Side-chain replacements in a nanobody against an Adhaeribacter DUF2283 protein

Target, a DUF2283 domain-containing protein from Adhaeribacter: MWVKYNPGWLVALLQEQLPDKVDTIEAAKQCTRGVWEKKNYIYFVSIKNPDLPGSEWQFKENLILEDADRGMVVLDILKDGRIGGIQFVSSEE

Starting nanobody, numbered sequentially: QVQLVESGGGLVQVGGSLRLSCVVSGSVFLVSRVGWYRQAPGKRREMVADINMRGKTTYAGSVKGRFTISRDNAKKTSYLQMNNVKPEDTGVYYCRLERHFDYWGQGTQVTVSS

This is the structural model for those sequences.
């Protein structure tokens, strides 16, 4: 089920820590509707048939950030520049 | 394309040792929990050992004290050290990366002989 998401914290974090990642900052602003998967992951791009021809999900790389409130946060960057999803990594994992 | 390749399987004598490797293509390894599973003929696949991104390990009771899971983030590789092997350890061993969806390897055969 697609739900509203406020990416403001992520945009602010990127602007503070990685101001030169302009494309990533712009992609973060677009993360306004997502699906929660296992309580620690939200995706903004369909994960159907990941990395197969024709899939929207074409994985490129991870971007790892440390947030004071949320701890380690992992962004899945897709080949088209979108942020596919966010993983919230607990301190006990 | 994420690929997992297991290696190091083969024939090993009861009481012997064997080390399995799982090499992962890509940085997804660094942000994944890694598990080792095994499947004997006629049985379902079962968890053997698991290691999270920070190095915390969990073992099935049947292998605790005999097997050691580890990871080398620089090589994007997980290892399963199998010591004091028993006949019941025979099977195909698979590595698994767990994130928002699972990635599995093709498996490597371990056969314990007396």
């Amino acid at each position: 089920m697609w739900v509203k998401y406020n990416p403001g914290w992520l945009v602010a974090l990127l602007q503070e820590q990685l101001p030169d990642k302009v494309d990533t900052i712009e992609a973060a602003k677009q993360c306004t509707r997502g699906v929660w998967e296992k309580k620690n992951y939200i995706y903004f791009v369909s994960i159907k048939n990941p990395d197969l021809p024709g899939s929207e999900w074409q994985f490129k790389e991870n971007l790892i950030l440390e947030d004071a409130d949320r701890g380690m946060v992992v962004l899945d960057i897709l080949k088209d520049g979108r942020i596919g999803g966010i993983q919230f990594v607990s301190s006990e994992e | 394309q994420v690929q997992l390749v297991e290696s190091g399987g083969g024939l090993v004598q009861v009481g012997g040792s064997l080390r399995l490797s799982c090499v992962v293509s890509g940085s997804v390894f660094l942000v994944s929990r890694v598990g080792w599973y095994r499947q004997a003929p006629g049985k379902r696949r079962e968890m053997v050992a698991d290691i999270n991104m920070r190095g915390k390990t969990t073992y099935a009771g049947s292998v605790k004290g005999r097997f050691t899971i580890s990871r080398d983030n620089a090589k994007k590789t997980s290892y399963l050290q199998m010591n004091n092997v028993k006949p019941e350890d025979t099977g195909v061993y698979y590595c698994r990366l767990e994130r928002h969806f699972d990635y599995w390897g093709q498996g490597t055969q371990v056969t314990v002989s007396s």

The site combined target strands, carrying hydrophobic I64 and V74 and polar N62, D76 and Q87, with loops that supplied I47, P50, W57 and an acidic tail. All structures and binding changes here were predicted by computer, and none was measured. Each candidate was built on and compared with the reference, the best design up to that point. Replacements always refer to the nanobody.

The first candidate was S27->A + F101->A. In CDR1, S27 had hydrogen-bonded to target N62, and in CDR3, F101 had rested against target I47 and P50. The pair was predicted to destabilize the complex. No reliable pose emerged, and losing either the hydroxyl or the ring could have been responsible.

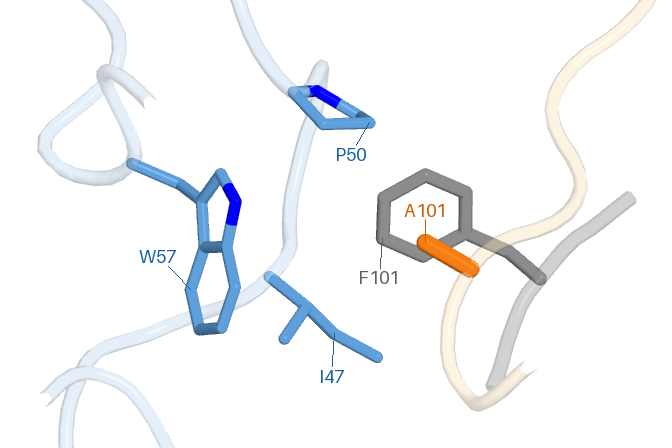
F101->A beside target I47, P50 and W57, with the old side chain gray, the new one orange and target residues blue. Here and below, any dashes link polar atoms that lie close in one sampled model; the text goes by what most predictions agree on, which may be fewer bonds.

S27->N + R99->S altered the same N62 partner along with CDR3's R99, which had formed a salt bridge with target D76 and a hydrogen bond with Q87. This was computed to be strongly unfavorable. The pose was uncertain, but serine has neither the charge nor the length to replace that bridge.

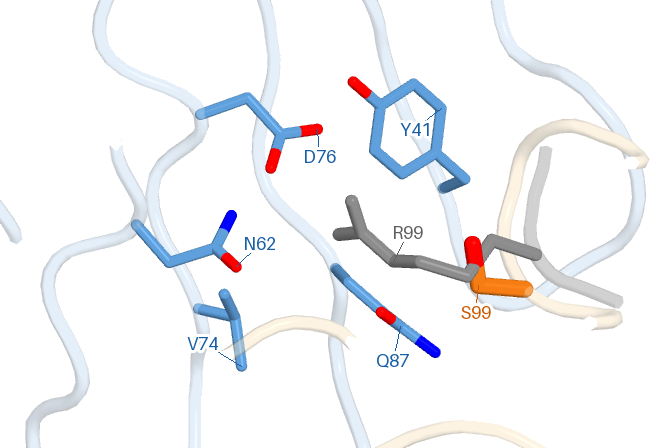
R99->S near target D76 and Q87.

In CDR2, M53->V + K56->R replaced a methionine lying against target V89 and a lysine grazing E92. Predicted stability was essentially unchanged, so the reference stayed. V53 met target M72, R56 formed a salt bridge with E92, and binder N52 and R54 gained hydrogen bonds to the tail's backbone. Such bonds may be worth little where water competes for them.

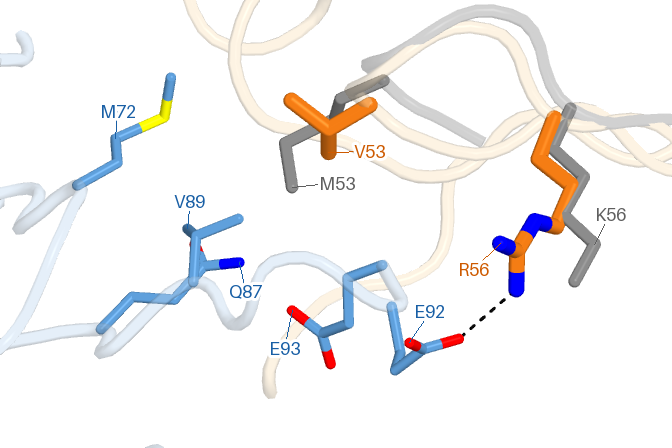
M53->V + K56->R near target M72, V89 and E92.

H100->L + F101->V exchanged the CDR3 rings that had lain against target Y41 and W57, and I47 and P50, respectively. The result was computed to be unfavorable. No dependable pose was found, though the aliphatic pair may have fitted this surface less well.

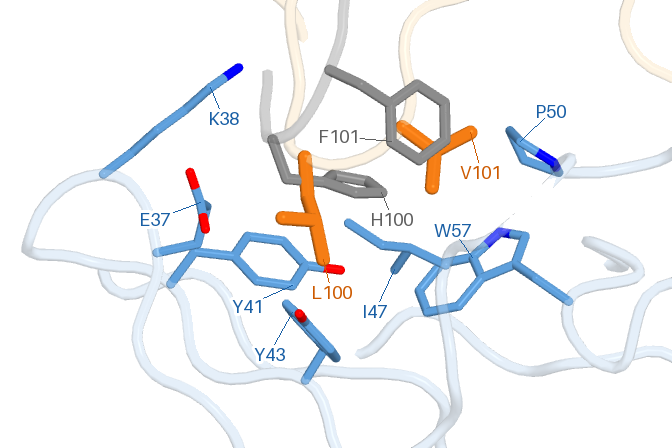
H100->L + F101->V among target Y41, I47, P50 and W57.

V28->H + M53->V changed a CDR1 valine that brushed target N62 and the methionine on V89. The computed effect was neutral, and neither was kept. H28 reached target F59 and V53 held the V89 contact, again suggesting that position 53 tolerated a smaller hydrophobe.

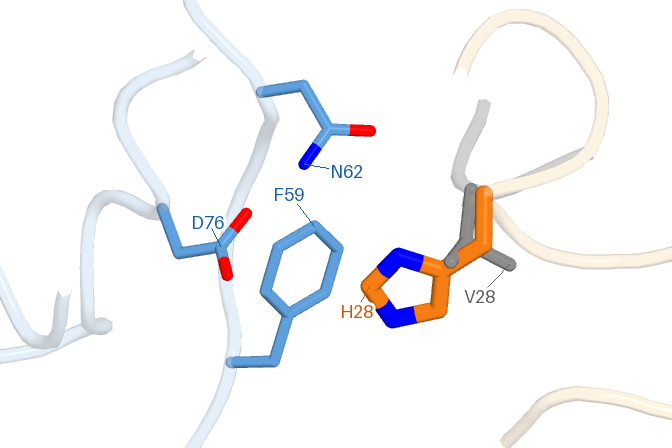
V28->H near target F59 and N62.

In R54->L + E98->D, the CDR2 arginine had touched target S91 and hydrogen-bonded to its backbone, while the CDR3 glutamate had no consistent partner. Together they were predicted to destabilize the complex. The pose was unresolved. Leucine's side chain cannot donate a hydrogen bond, but shortening E98 might also have mattered.

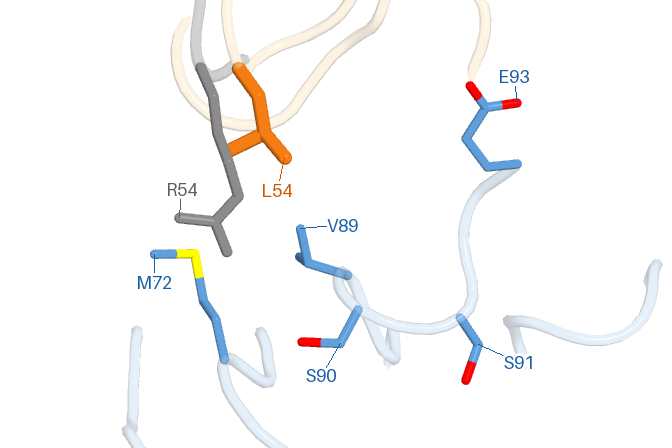
R54->L near target S90, S91 and E93.

V31->F + H100->Q replaced the CDR1 valine on target I64 and V74 and the histidine on Y41 and W57. This candidate was predicted to stabilize the complex and became the reference. F31 covered N62 as well as I64 and V74, and its backbone hydrogen-bonded to Q87, while Q100 stayed against Y41. Binder R33 gained a bond to the backbone of target E93, and R99 packed against Q87. Fuller coverage of the hydrophobic strands plausibly helped, although neither replacement was tested alone.

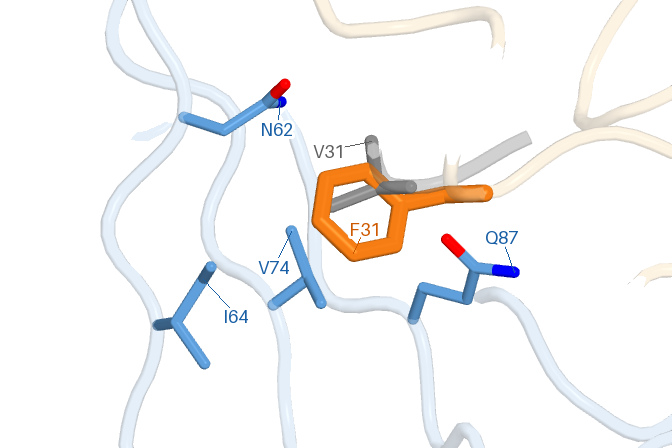
V31->F against target N62, I64, V74 and Q87.

R33->S + R99->Y removed the CDR1 arginine bonded to target E93 and the arginine bridging to D76. A large destabilization was predicted. There was no trustworthy pose, but giving up positive charges against an acidic surface was a likely cause.

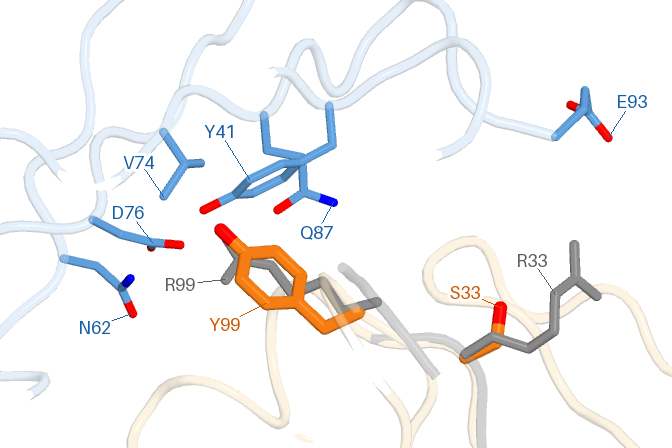
R33->S + R99->Y near target D76, Q87 and E93, overlaid on the reference pose.

F31->D + R33->N took away the ring on target N62, I64 and V74, together with the arginine reaching E93. The pair was computed to be highly unfavorable. Its placement remained uncertain; an aspartate on hydrophobic strands would probably shed water without compensation.

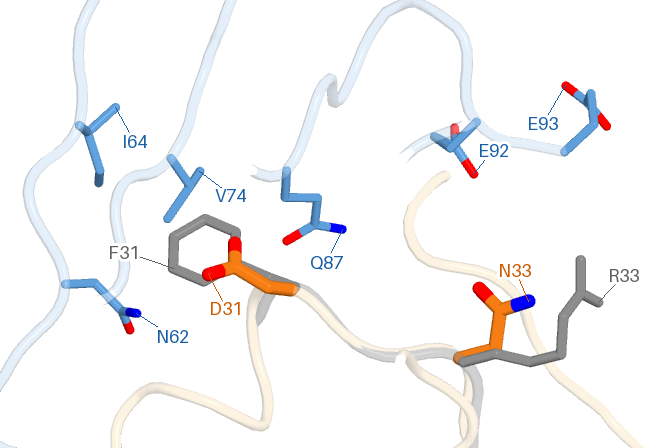
F31->D + R33->N near target I64, V74 and E93, overlaid on the reference pose.

F31->L + R99->K made chemically conservative changes to the residues contacting target I64 and V74, and D76 and Q87. The complex was predicted to be greatly destabilized, with no convincing pose. Hydrophobicity and charge alone seemed insufficient, perhaps because the ring's breadth or arginine's forked hydrogen-bonding group was needed.

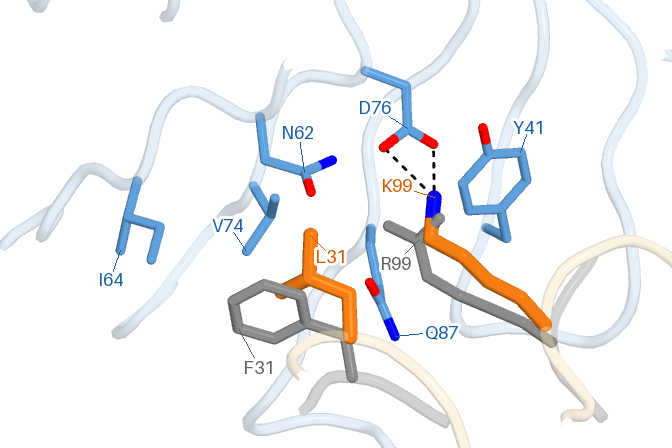
F31->L + R99->K near target I64, V74, D76 and Q87.

F31->P + R33->L revisited the CDR1 residues on the target's hydrophobic strands and E93. It was computed to be unfavorable. P31 touched N62 and V74 but not I64, L33 had no steady partner, and binder S27 lost its bond to N62. New contacts elsewhere, including binder Q100 to target D76, apparently did not make up the loss.

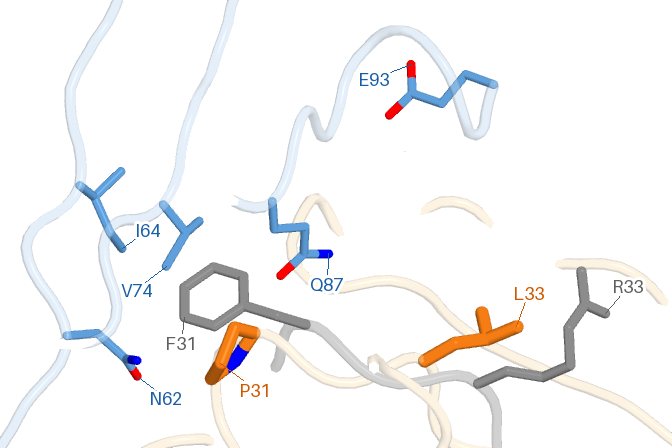
F31->P + R33->L near target N62, V74 and E93.

With F31->I + R33->P, the same contacts with target I64, V74 and E93 were at stake. The prediction was strong destabilization. The nanobody adopted a different pose, with I31 against target Y41, I47, P50 and W57 and P33 lacking a lasting contact. Proline may have distorted CDR1, or the lost side chains may have anchored the original orientation.

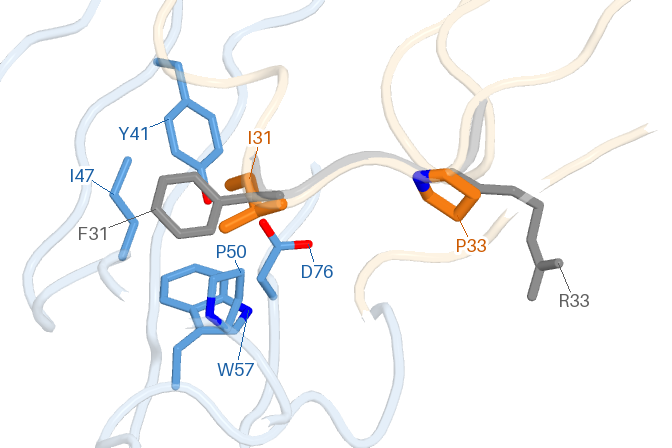
F31->I + R33->P with target Y41, I47, P50 and W57, the reference overlaid on the candidate's pose.

S27->W + Y103->R replaced the serine bonded to target N62 and a CDR3 tyrosine with no regular partner. The pair was computed to be strongly favorable and was carried forward as the reference. W27 only grazed N62 and R103 only grazed D51, which hardly explained so large a gain. Binder Q100, however, now hydrogen-bonded to target Y41 and D76, so the benefit may have come indirectly through better seating of CDR3.

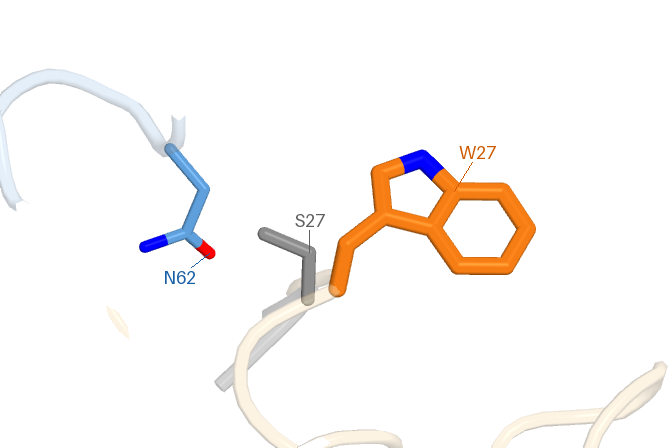
S27->W beside target N62.

R33->K + R99->Y changed an arginine that by now scarcely reached target E93 and the one holding D76 and Q87. It was predicted to destabilize the complex severely, and no firm pose resulted. Since position 33 kept its charge, the lost D76 bridge was the likelier cause.

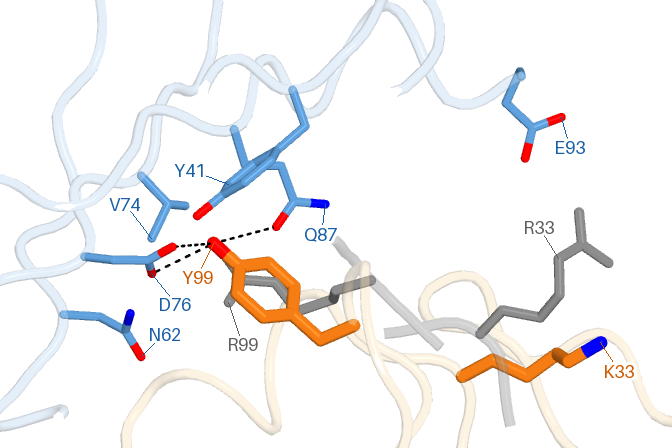
R33->K + R99->Y near target D76, Q87 and E93.

F31->L + R99->Q replaced the ring over target I64 and V74 and the partner of D76. The computed effect was very unfavorable. The pose was undetermined, though glutamine, while able to hydrogen-bond, cannot balance an aspartate's charge.

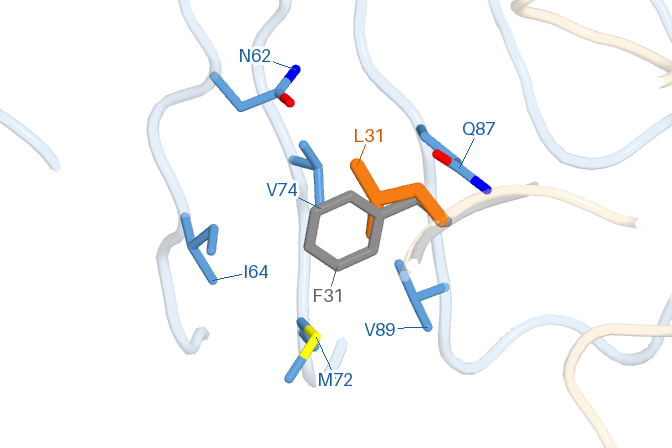
F31->L near target I64, V74 and Q87, overlaid on the reference pose.

F31->K + F101->L exchanged the phenylalanines on the target's strands and on its I47, P50 and W57 patch. Predicted stability fell sharply, leaving no credible pose. A charge beside I64 and V74 was probably costly, and leucine may have covered the other patch less fully.

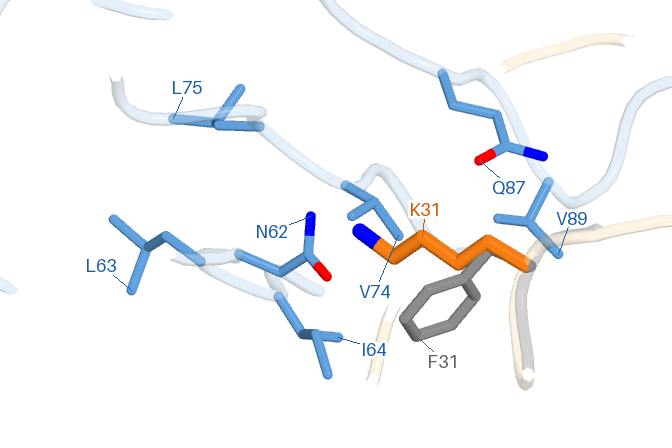
F31->K near target N62, I64 and V74, overlaid on the reference pose.

F31->D + R103->K altered the ring on target I64 and V74 and the arginine skimming D51. This was computed to be deeply unfavorable, without a settled pose. The change at 103 was mild, so suspicion fell mainly on the aspartate.

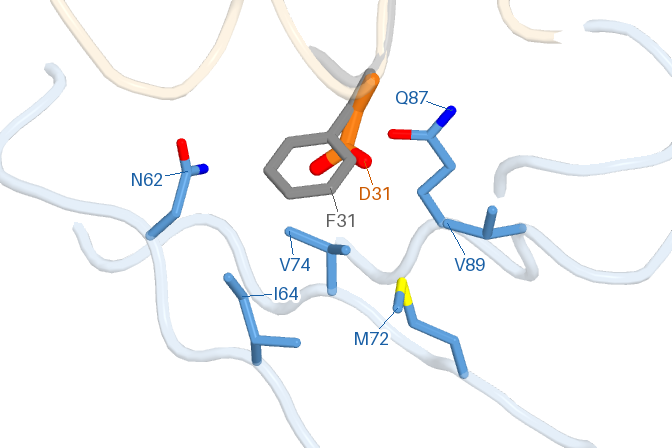
F31->D near target I64, V74 and Q87, overlaid on the reference pose.

In R54->K + Q100->M, the arginine had been bonded to the backbone of target V89. The glutamine had lain against E37, Y41 and W57 and hydrogen-bonded to Y41 and D76. Substantial destabilization was predicted. M100 preserved the packing but not the hydrogen bonds, and K54 made no persistent contact, suggesting that polar bonds mattered at one or both positions.

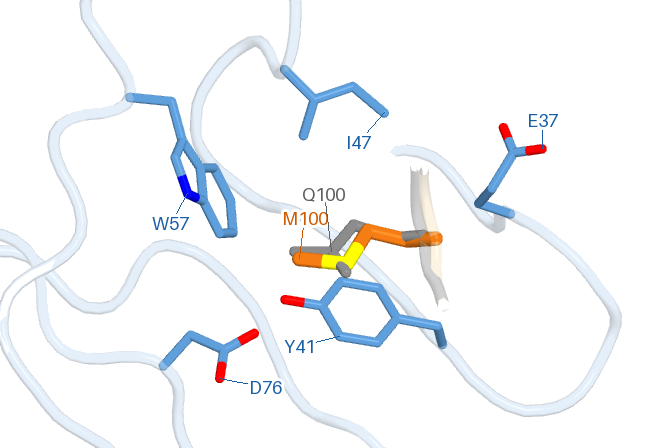
Q100->M among target E37, Y41, W57 and D76.

F31->I + R99->S shrank the residues facing target I64 and V74, and D76 and Q87. The outcome was computed to be strongly unfavorable. No reliable pose was obtained, plausibly because both neighboring anchors were disturbed together.

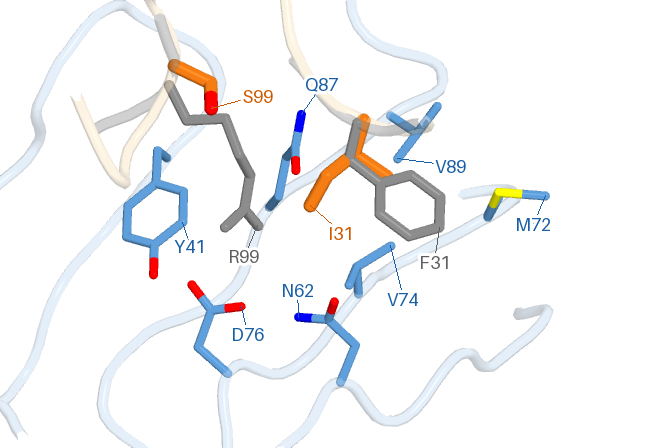
F31->I + R99->S near target V74, D76 and Q87, overlaid on the reference pose.

The best design overall carried S27->W + V31->F + H100->Q + Y103->R. Its interface was modelled with confidence, and it was predicted to form a far more stable complex than the starting nanobody.

Final nanobody: QVQLVESGGGLVQVGGSLRLSCVVSGWVFLFSRVGWYRQAPGKRREMVADINMRGKTTYAGSVKGRFTISRDNAKKTSYLQMNNVKPEDTGVYYCRLERQFDRWGQGTQVTVSS

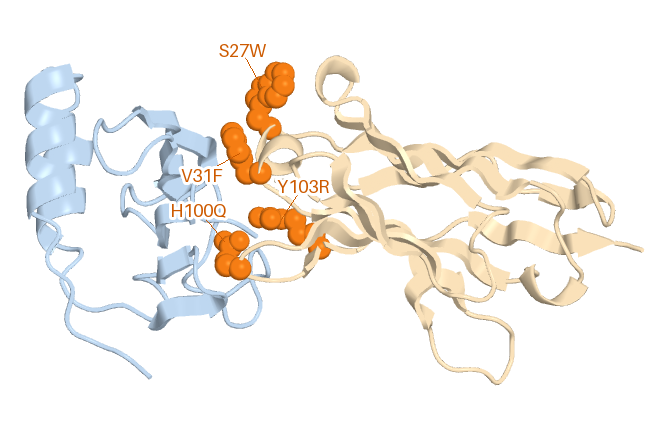
The whole final complex, with the target pale blue, the nanobody pale orange and side chains differing from the start as orange spheres.

For this target, the predictions favored hydrophobic packing on either side of a polar center. In the binder, that meant phenylalanine at 31 over target N62, I64 and V74, and phenylalanine at 101 on I47, P50 and W57. Between them, the preferred residues were arginine at 99 for target D76 and Q87, and glutamine at 100 to hydrogen-bond with Y41 and D76. W27 and R103 were favored as a pair despite little direct contact. R54 appeared worth keeping, as did E98, which ended in a salt bridge with target K38, whereas positions 28, 53 and 56 tolerated the changes tried.

The predictions argued against charged or smaller residues at 31, aliphatic ones at 100 and 101, and every replacement tried for R99, even lysine. Because all replacements came in pairs, these preferences remained inferences, best supported by the repeated pattern at 31 and 99.